# Side-chain variants of a nanobody against CopC

## The starting design and its pose

The starting design is a 119-residue nanobody (VHH) modelled against the bacterial copper resistance protein CopC. All structures and effects on binding are computed estimates, and none has been tested by experiment.

Target sequence: MNTSNLLLKICSVTLLSGLLSIGNVSATDKPAIQFAPGKTSATVTGEIMGMDRDIYPIVAKAGQTMRVVAKNRYKLVLFHIQLPGAEGKYLPKAGEEDDANAWEGKLPVDGKYLIIVGAMRGKDSKYSLQVDIK

Starting binder sequence: EVQLVESGGGLVQPGGSLTLSCAASGFAVSTYDLAWYRQAPGKKRELVAGIYTFGSLFYMDSVKGRFTISRDNAKNSVYLQMNSLRAEDTAVYYCAASVLRGGRFIKYWGQGTLVTVSS

The predicted pose of the binder on its target:
Amino acid sequence: MNTSNLLLKICSVTLLSGLLSIGNVSATDKPAIQFAPGKTSATVTGEIMGMDRDIYPIVAKAGQTMRVVAKNRYKLVLFHIQLPGAEGKYLPKAGEEDDANAWEGKLPVDGKYLIIVGAMRGKDSKYSLQVDIK
Amino acid sequence: EVQLVESGGGLVQPGGSLTLSCAASGFAVSTYDLAWYRQAPGKKRELVAGIYTFGSLFYMDSVKGRFTISRDNAKNSVYLQMNSLRAEDTAVYYCAASVLRGGRFIKYWGQGTLVTVSS
Repeated sequence: MNTSNLLLKICSVTLLSGLLSIGNVSATDKPAIQFAPGKTSATVTGEIMGMDRDIYPIVAKAGQTMRVVAKNRYKLVLFHIQLPGAEGKYLPKAGEEDDANAWEGKLPVDGKYLIIVGAMRGKDSKYSLQVDIK
Repeated sequence: EVQLVESGGGLVQPGGSLTLSCAASGFAVSTYDLAWYRQAPGKKRELVAGIYTFGSLFYMDSVKGRFTISRDNAKNSVYLQMNSLRAEDTAVYYCAASVLRGGRFIKYWGQGTLVTVSS
């Protein structure tokens, strides 16, 4: 009578055991940045630990102007802005070697951009990130 | 399936040297950010040294000039050469690899290797 319930639970655990055994994975999915009704600006906060990254998706359209500013007490927090659907491709002056903590520019394509926040020198760093789109 | 396997830990006297190794499988080390972290008893895990995919290196201040991180793409391995070891270097050392994939930042960890520095 209770064996059918145990078997169902055991099967469920067994089917998910592969995901649990991948185990030592940490992922930092942040909610997409969205503006309150009537607003063109949003501010989010976070903390970068070590070489971790915080990733903020934002949907935008070609021709819009986006402004991104990261603030941190010691100016150790930087970001990249990845183009929609194009891993490894970044907006001009917002790439991996640009060390941007402020950026403004016209967006070239429609889609989901990724604002990728990290910390210089691997130090734990609290930050605020302000994003404006016009 | 991504795996990282550390080896080379052990007991060493102050001033001694150790080389930690991390064998990677399931990905090419050249395509990931690579790091060594350590965790001493009662302390938070801390970043010791790193190699970014674009080639830049990081070292925590207390290990600069004593530790060297490197990778060998042909052996798909990451190394930490530890020289002039001190008692405060005693910790479990972890290899880590991270990547931006599918809009997500993903980090993989090894199981750790113990380094004990004591007389």

Residues are numbered sequentially along each chain, with no antibody numbering scheme applied.

The binder's CDR3 runs alongside target residues N24 to D29, with binder K107 and W109 forming backbone hydrogen bonds to target S26 and N24. Binder L100 rests on the strand residues I55 and I116 of the target. Target M51 sits among binder D33, Y37, L47 and Y52, and D33 also forms a salt bridge with target R53. In CDR2, F54 lies against target E96, and F58 against target R121 and G122.

Each candidate is made from the current lead, the best design so far, and compared with it.

## CDR2 and the target's acidic loop

Candidate 1 makes the CDR2 substitution S56R, at a serine with no consistent contact to the target. Introducing S56R is predicted to raise binding, and this candidate becomes the current lead. The arginine forms a salt bridge with target D99. A longer polar side chain probably suits this acidic neighborhood, although one comparison cannot show that the charge itself is responsible.

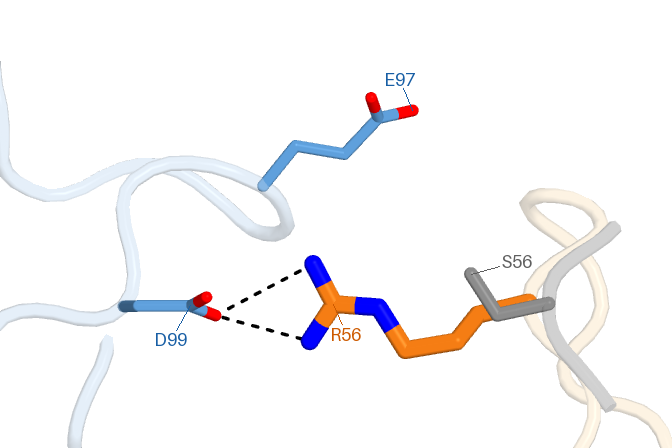
S56R beside target E97 and D99, with the old side chain in gray, the new one in orange and target residues in blue. Each close-up shows one of several predicted models, with close polar atoms joined by dashes; the text follows the consensus of the predictions, so the two can differ.

Candidate 2 carries T53K, also in CDR2, where the threonine has no lasting partner on the target. Binding is examined for the T53K variant, and the computed result is a gain, so the lysine is carried forward. It forms a salt bridge with target E96. Elsewhere, binder Y52 gains hydrogen bonds to the backbone of target A119 and G122, while binder Y37 loses its bond to the backbone of target M51. The benefit may come from the charge pair, the resettling around Y52, or both.

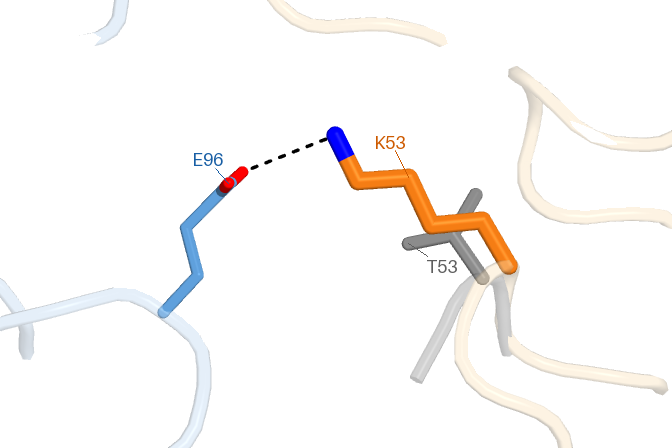
T53K with target E96, the old binder superposed on the new pose.

Candidate 3 is R56Y, replacing the arginine that pairs with target D99. Predicted affinity following R56Y turns out lower, and the current lead keeps R56. The tyrosine only grazes target R121. A large, neutral ring is plausibly a poor match for the surface around an aspartate.

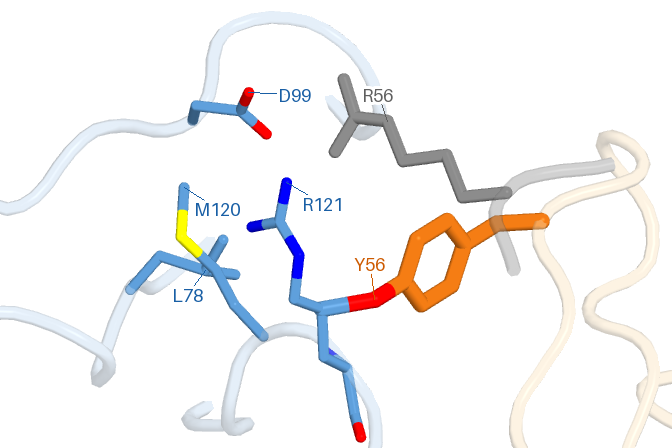
R56Y with target L78, D99, M120 and R121.

## CDR contacts around target E87, M51, I55 and R121

Candidate 4 places R101T in CDR3, where the arginine just brushes target E87. For predicted binding, R101T is inconsequential, and it is not kept. The threonine forms a hydrogen bond with E87. Trading a loose charge attraction for a short polar contact may be a roughly even exchange.

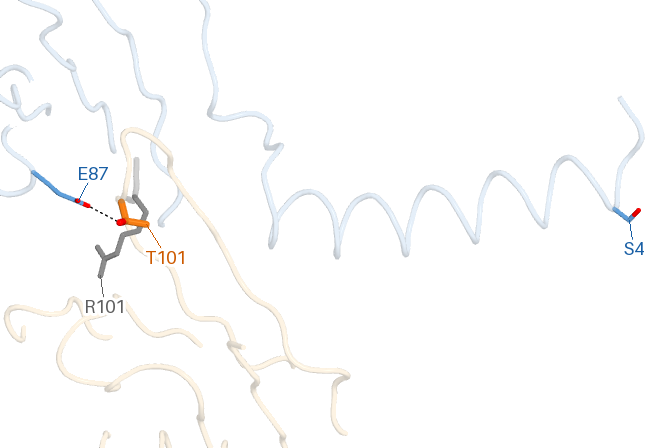
R101T with target S4 and E87.

Candidate 5 is Y52I in CDR2. The tyrosine lies against target M51 and hydrogen-bonds to the backbone of target A119 and G122. Introducing Y52I is predicted to lower binding sharply, so Y52 stays.

Isoleucine still touches M51, but its side chain cannot form hydrogen bonds, and the pose shifts. Binder F54 leaves target E96 and E97 for target R53, and binder K107 loses its backbone bond to target S26. New packing of binder A35 against target M51 and binder K53 against target E96 does not compensate. The tyrosine probably sets the binder's position by combining a ring for the methionine with a hydroxyl for the nearby backbone.

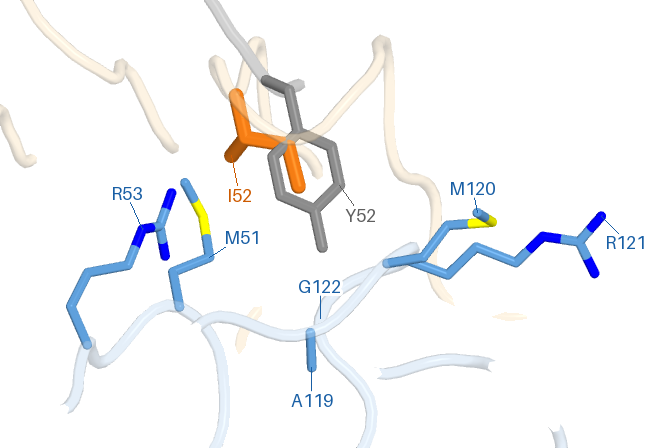
Y52I with target M51, R53 and A119 to G122.

Candidate 6 makes L100K in CDR3, at the leucine resting on target I55 and I116. Binding is examined for the L100K variant, and the computed result is a large loss relative to the current lead, which keeps its leucine. The variant cannot be placed reliably on the target, so its contacts are unknown. One likely cause is the cost of pressing a charged amine against hydrophobic isoleucines.

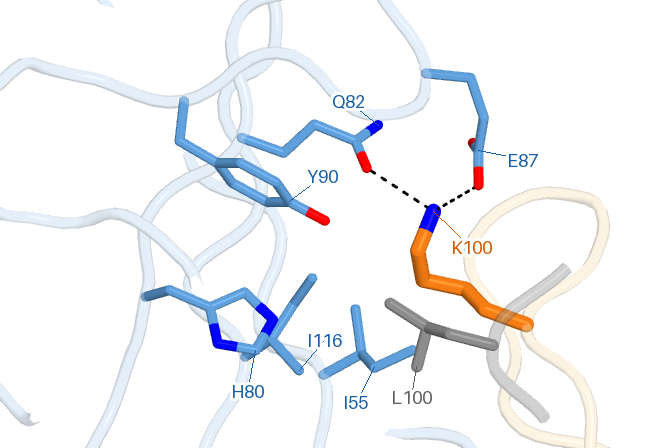
L100K with target I55, H80, Q82, E87, Y90 and I116.

Candidate 7 is F58A, at a CDR2 phenylalanine that covers target R121 and G122. Modelled affinity following F58A turns out higher, and the current lead now carries S56R, T53K and F58A. Alanine retains only the contact with R121. The contacts alone do not explain the gain, though the ring may have crowded this target loop.

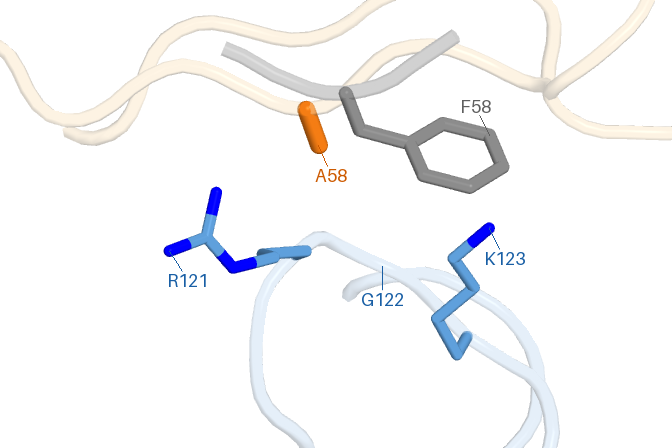
F58A with target R121, G122 and K123.

Candidate 8 repeats R101T in the background containing A58, where the arginine still skims target E87. For computed binding, the substitution is again inconsequential, and R101 remains. The threonine makes the same hydrogen bond to E87, which suggests that this bond offers no net advantage in either background.

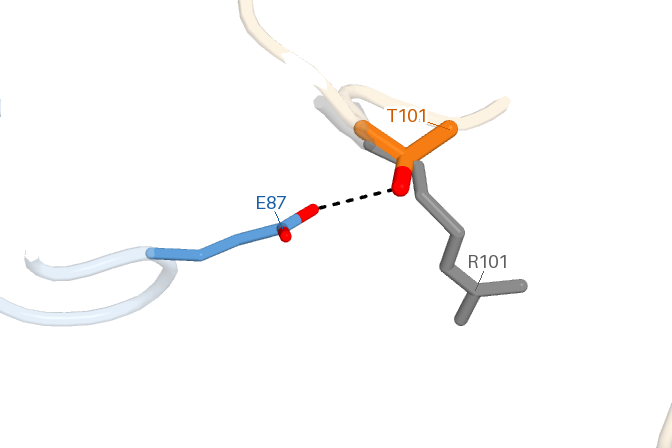
R101T with target E87.

Candidate 9 carries L34I in CDR1, where the leucine has only marginal contact with target M51. Introducing L34I is expected to leave binding intact, and the current lead is unchanged. Isoleucine touches M51 just as lightly, while binder A58 picks up a contact with that methionine. The two hydrophobic isomers probably serve equally well at a position so little involved with the target.

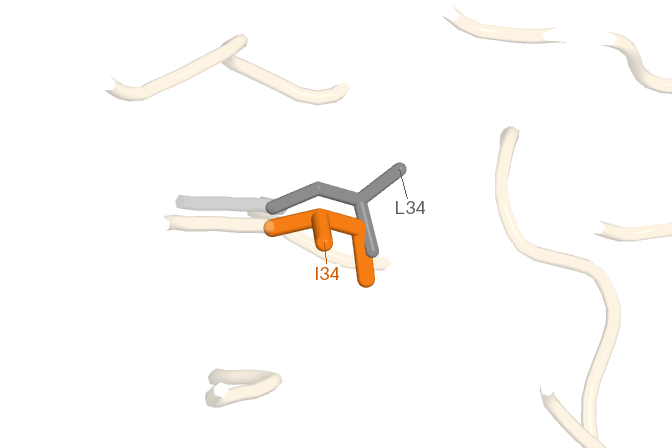
L34I in the binder, with no target residue near enough to be drawn.

## CDR3 along target N24 to D29

Candidate 10 is R104P. This CDR3 arginine pairs with target D29 in the starting design, but in the current lead it only brushes target A27, T28 and I55. Binding is examined for the R104P variant, and the predicted result is a large loss, so the substitution is dropped. No dependable bound arrangement emerges. Proline restricts the backbone and lacks an amide hydrogen, so it may distort the neighboring stretch of CDR3 that pairs with the target's main chain.

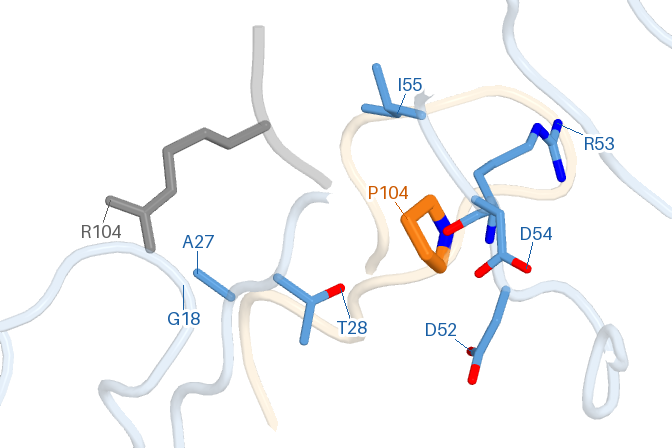
R104P superposed on the earlier design's pose, with target G18, A27, T28 and D52 to I55.

Candidate 11 makes K107H in CDR3. The lysine shares a backbone hydrogen bond with target S26 and a salt bridge with target D52. Predicted affinity following K107H turns out essentially unchanged, and K107 is retained. Histidine preserves the S26 bond, lies against D52 and hydrogen-bonds to it, while binder F105 loses a backbone bond to target T28. The aspartate appears to accept a hydrogen-bond donor in place of a full positive charge.

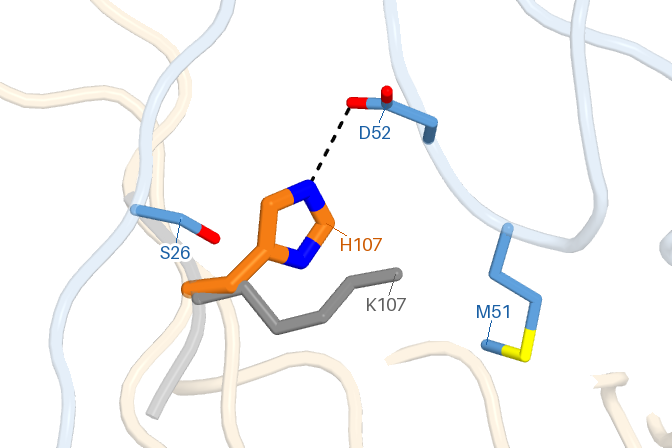
K107H with target S26, M51 and D52.

Candidate 12 is G103I, at a CDR3 glycine in glancing contact with target D29, I55 and L114. For modelled binding, G103I is harmful, and the glycine stays. Isoleucine does settle against L114, so the added hydrophobic contact is not enough. Glycine may allow a turn in the loop that a beta-branched residue adopts only with strain.

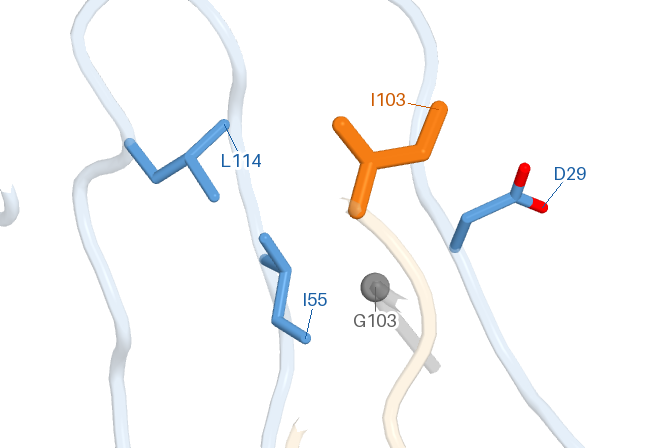
G103I with target D29, I55 and L114.

Candidate 13 carries R104Q, replacing the arginine that lightly touches target A27, T28 and I55. Introducing R104Q is predicted to leave binding about where it is, and it is not carried forward. Glutamine rests against A27. The positive charge therefore seems dispensable, which supports a backbone explanation for the proline result.

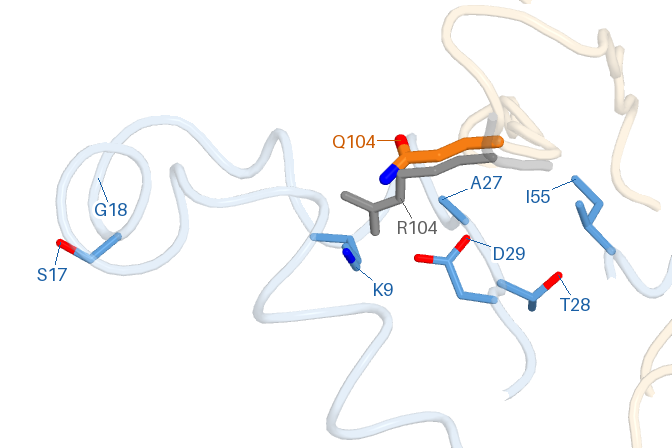
R104Q with target K9, S17, G18, A27, T28, D29 and I55.

## Side chains facing the acidic loops and the isoleucine patch

Candidate 14 is R56H, at the CDR2 arginine bridged to target D99. Binding is examined for the R56H variant, and the computed result is parity with the current lead, which keeps R56. Histidine makes no persistent target contact, so the salt bridge is apparently not required. The contacts do not explain why histidine matches arginine while serine and tyrosine fall short.

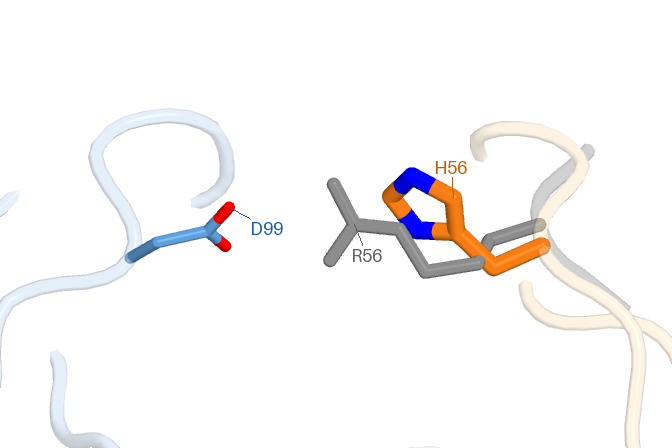
R56H with target D99.

Candidate 15 makes L100V, at the CDR3 leucine lying on target I55 and I116. Predicted affinity following L100V turns out higher, and this candidate becomes the current lead. Valine keeps both isoleucine contacts and adds one with target R53. A shorter side chain that remains hydrophobic probably lets the loop sit more snugly on the strands.

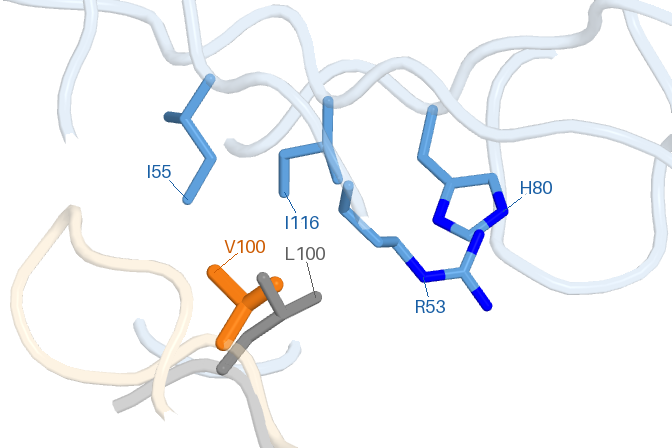
L100V with target R53, I55, H80 and I116.

Candidate 16 is V100Y, replacing the valine that now meets target R53, I55 and I116. For predicted binding, V100Y is very harmful, and V100 stays. Tyrosine loses R53 but spreads over target I55, Q82, L114 and I116, with a hydrogen bond to Q82. A close approach of like charges, binder K64 and target K123, also disappears. These mostly favorable-looking changes do not account for the loss. The ring may simply be too large for a site that suits a compact aliphatic group.

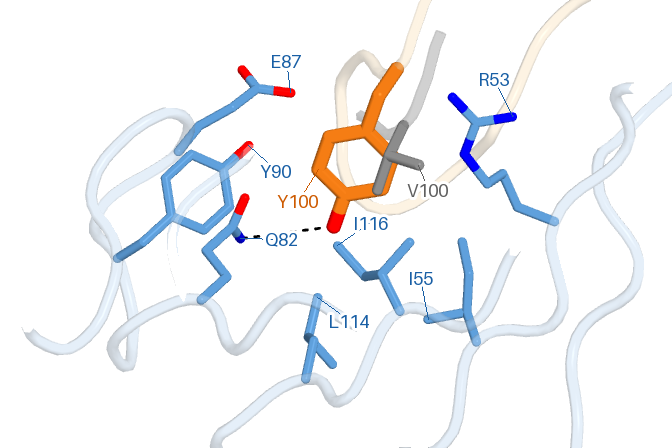
V100Y with target R53, I55, Q82, E87, Y90, L114 and I116.

Candidate 17 carries R104K in CDR3, where the arginine now grazes target A27, T28, D29 and I55. Introducing R104K is expected to leave binding intact, and the current lead keeps R104. Lysine forms a salt bridge with D29. The pair may gain little because both charges are already well served by water, consistent with neutral glutamine doing about as well as arginine.

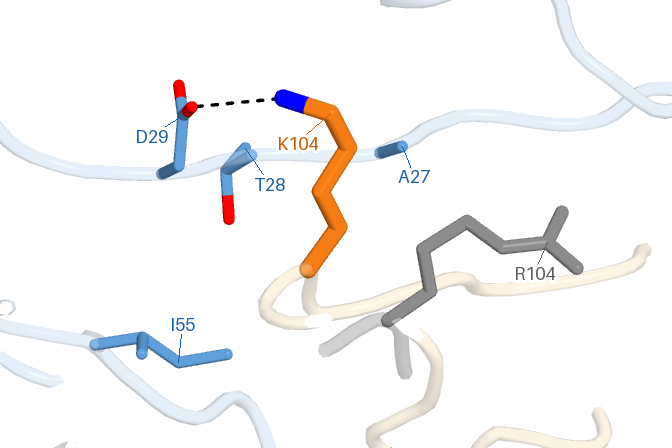
R104K with target A27, T28, D29 and I55.

Candidate 18 is F54Y, at the CDR2 ring lying across target E96 and E97. Binding is examined for the F54Y variant, and the modelled result is parity, so F54 is retained. Tyrosine keeps both contacts and adds a hydrogen bond to E96. The shared ring probably does most of the work, with the new bond merely replacing one to water.

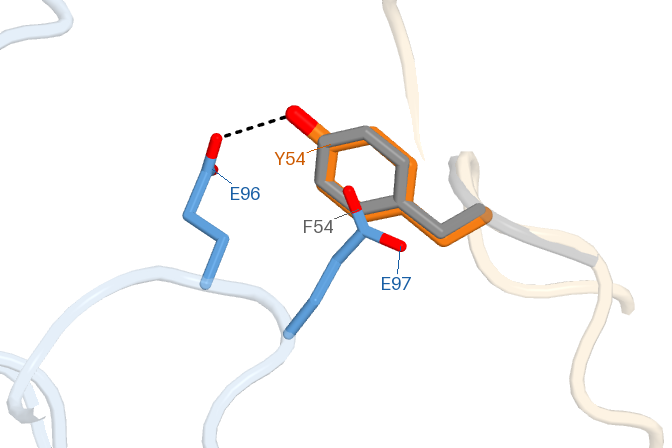
F54Y with target E96 and E97.

## The whole interface

The best design overall is candidate 15, which carries T53K, S56R, F58A and L100V. Its predicted binding is far better than that of the starting design, and its interface is modelled with confidence.

Final binder sequence: EVQLVESGGGLVQPGGSLTLSCAASGFAVSTYDLAWYRQAPGKKRELVAGIYKFGRLAYMDSVKGRFTISRDNAKNSVYLQMNSLRAEDTAVYYCAASVVRGGRFIKYWGQGTLVTVSS

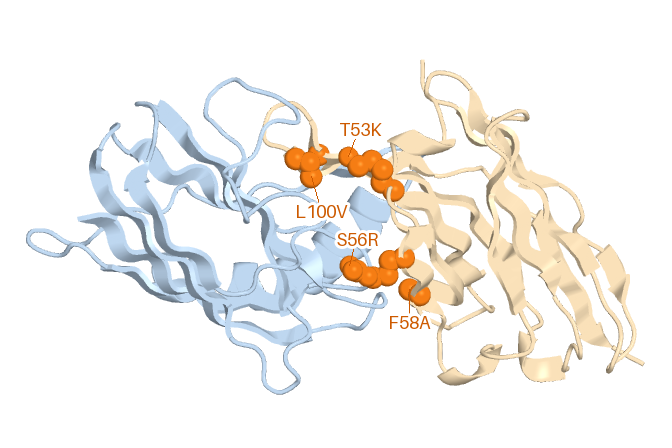
The whole final complex, with the target in pale blue, the binder in pale orange and the side chains that differ from the start as orange spheres.

The predictions favor a binder that encloses target M51 and pairs its backbone with target N24, S26 and T28, here through W109, K107 and F105. Tyrosine suits binder position 52, where it reaches both the methionine and the target backbone. Binder D33, L47, D61, G102 and Y108 also contact the target, but no candidate tests their contribution.

On the target's I55 and I116 patch, the predictions favor a compact hydrophobic residue at binder position 100, with valine ahead of leucine. Facing the acidic loop from target E96 to D99, they favor lysine at binder position 53 and arginine or histidine at 56, and accept phenylalanine or tyrosine at 54. Alanine is preferred to phenylalanine at binder position 58, and either lysine or histidine at 107 serves target D52.

The binder changes to avoid, on these predictions, are lysine or a bulky ring at 100, isoleucine at 52, tyrosine at 56, and residues likely to constrain CDR3, such as isoleucine at 103 or proline at 104. An added hydrogen bond or salt bridge at binder position 54, 101 or 104 brings no predicted gain by itself.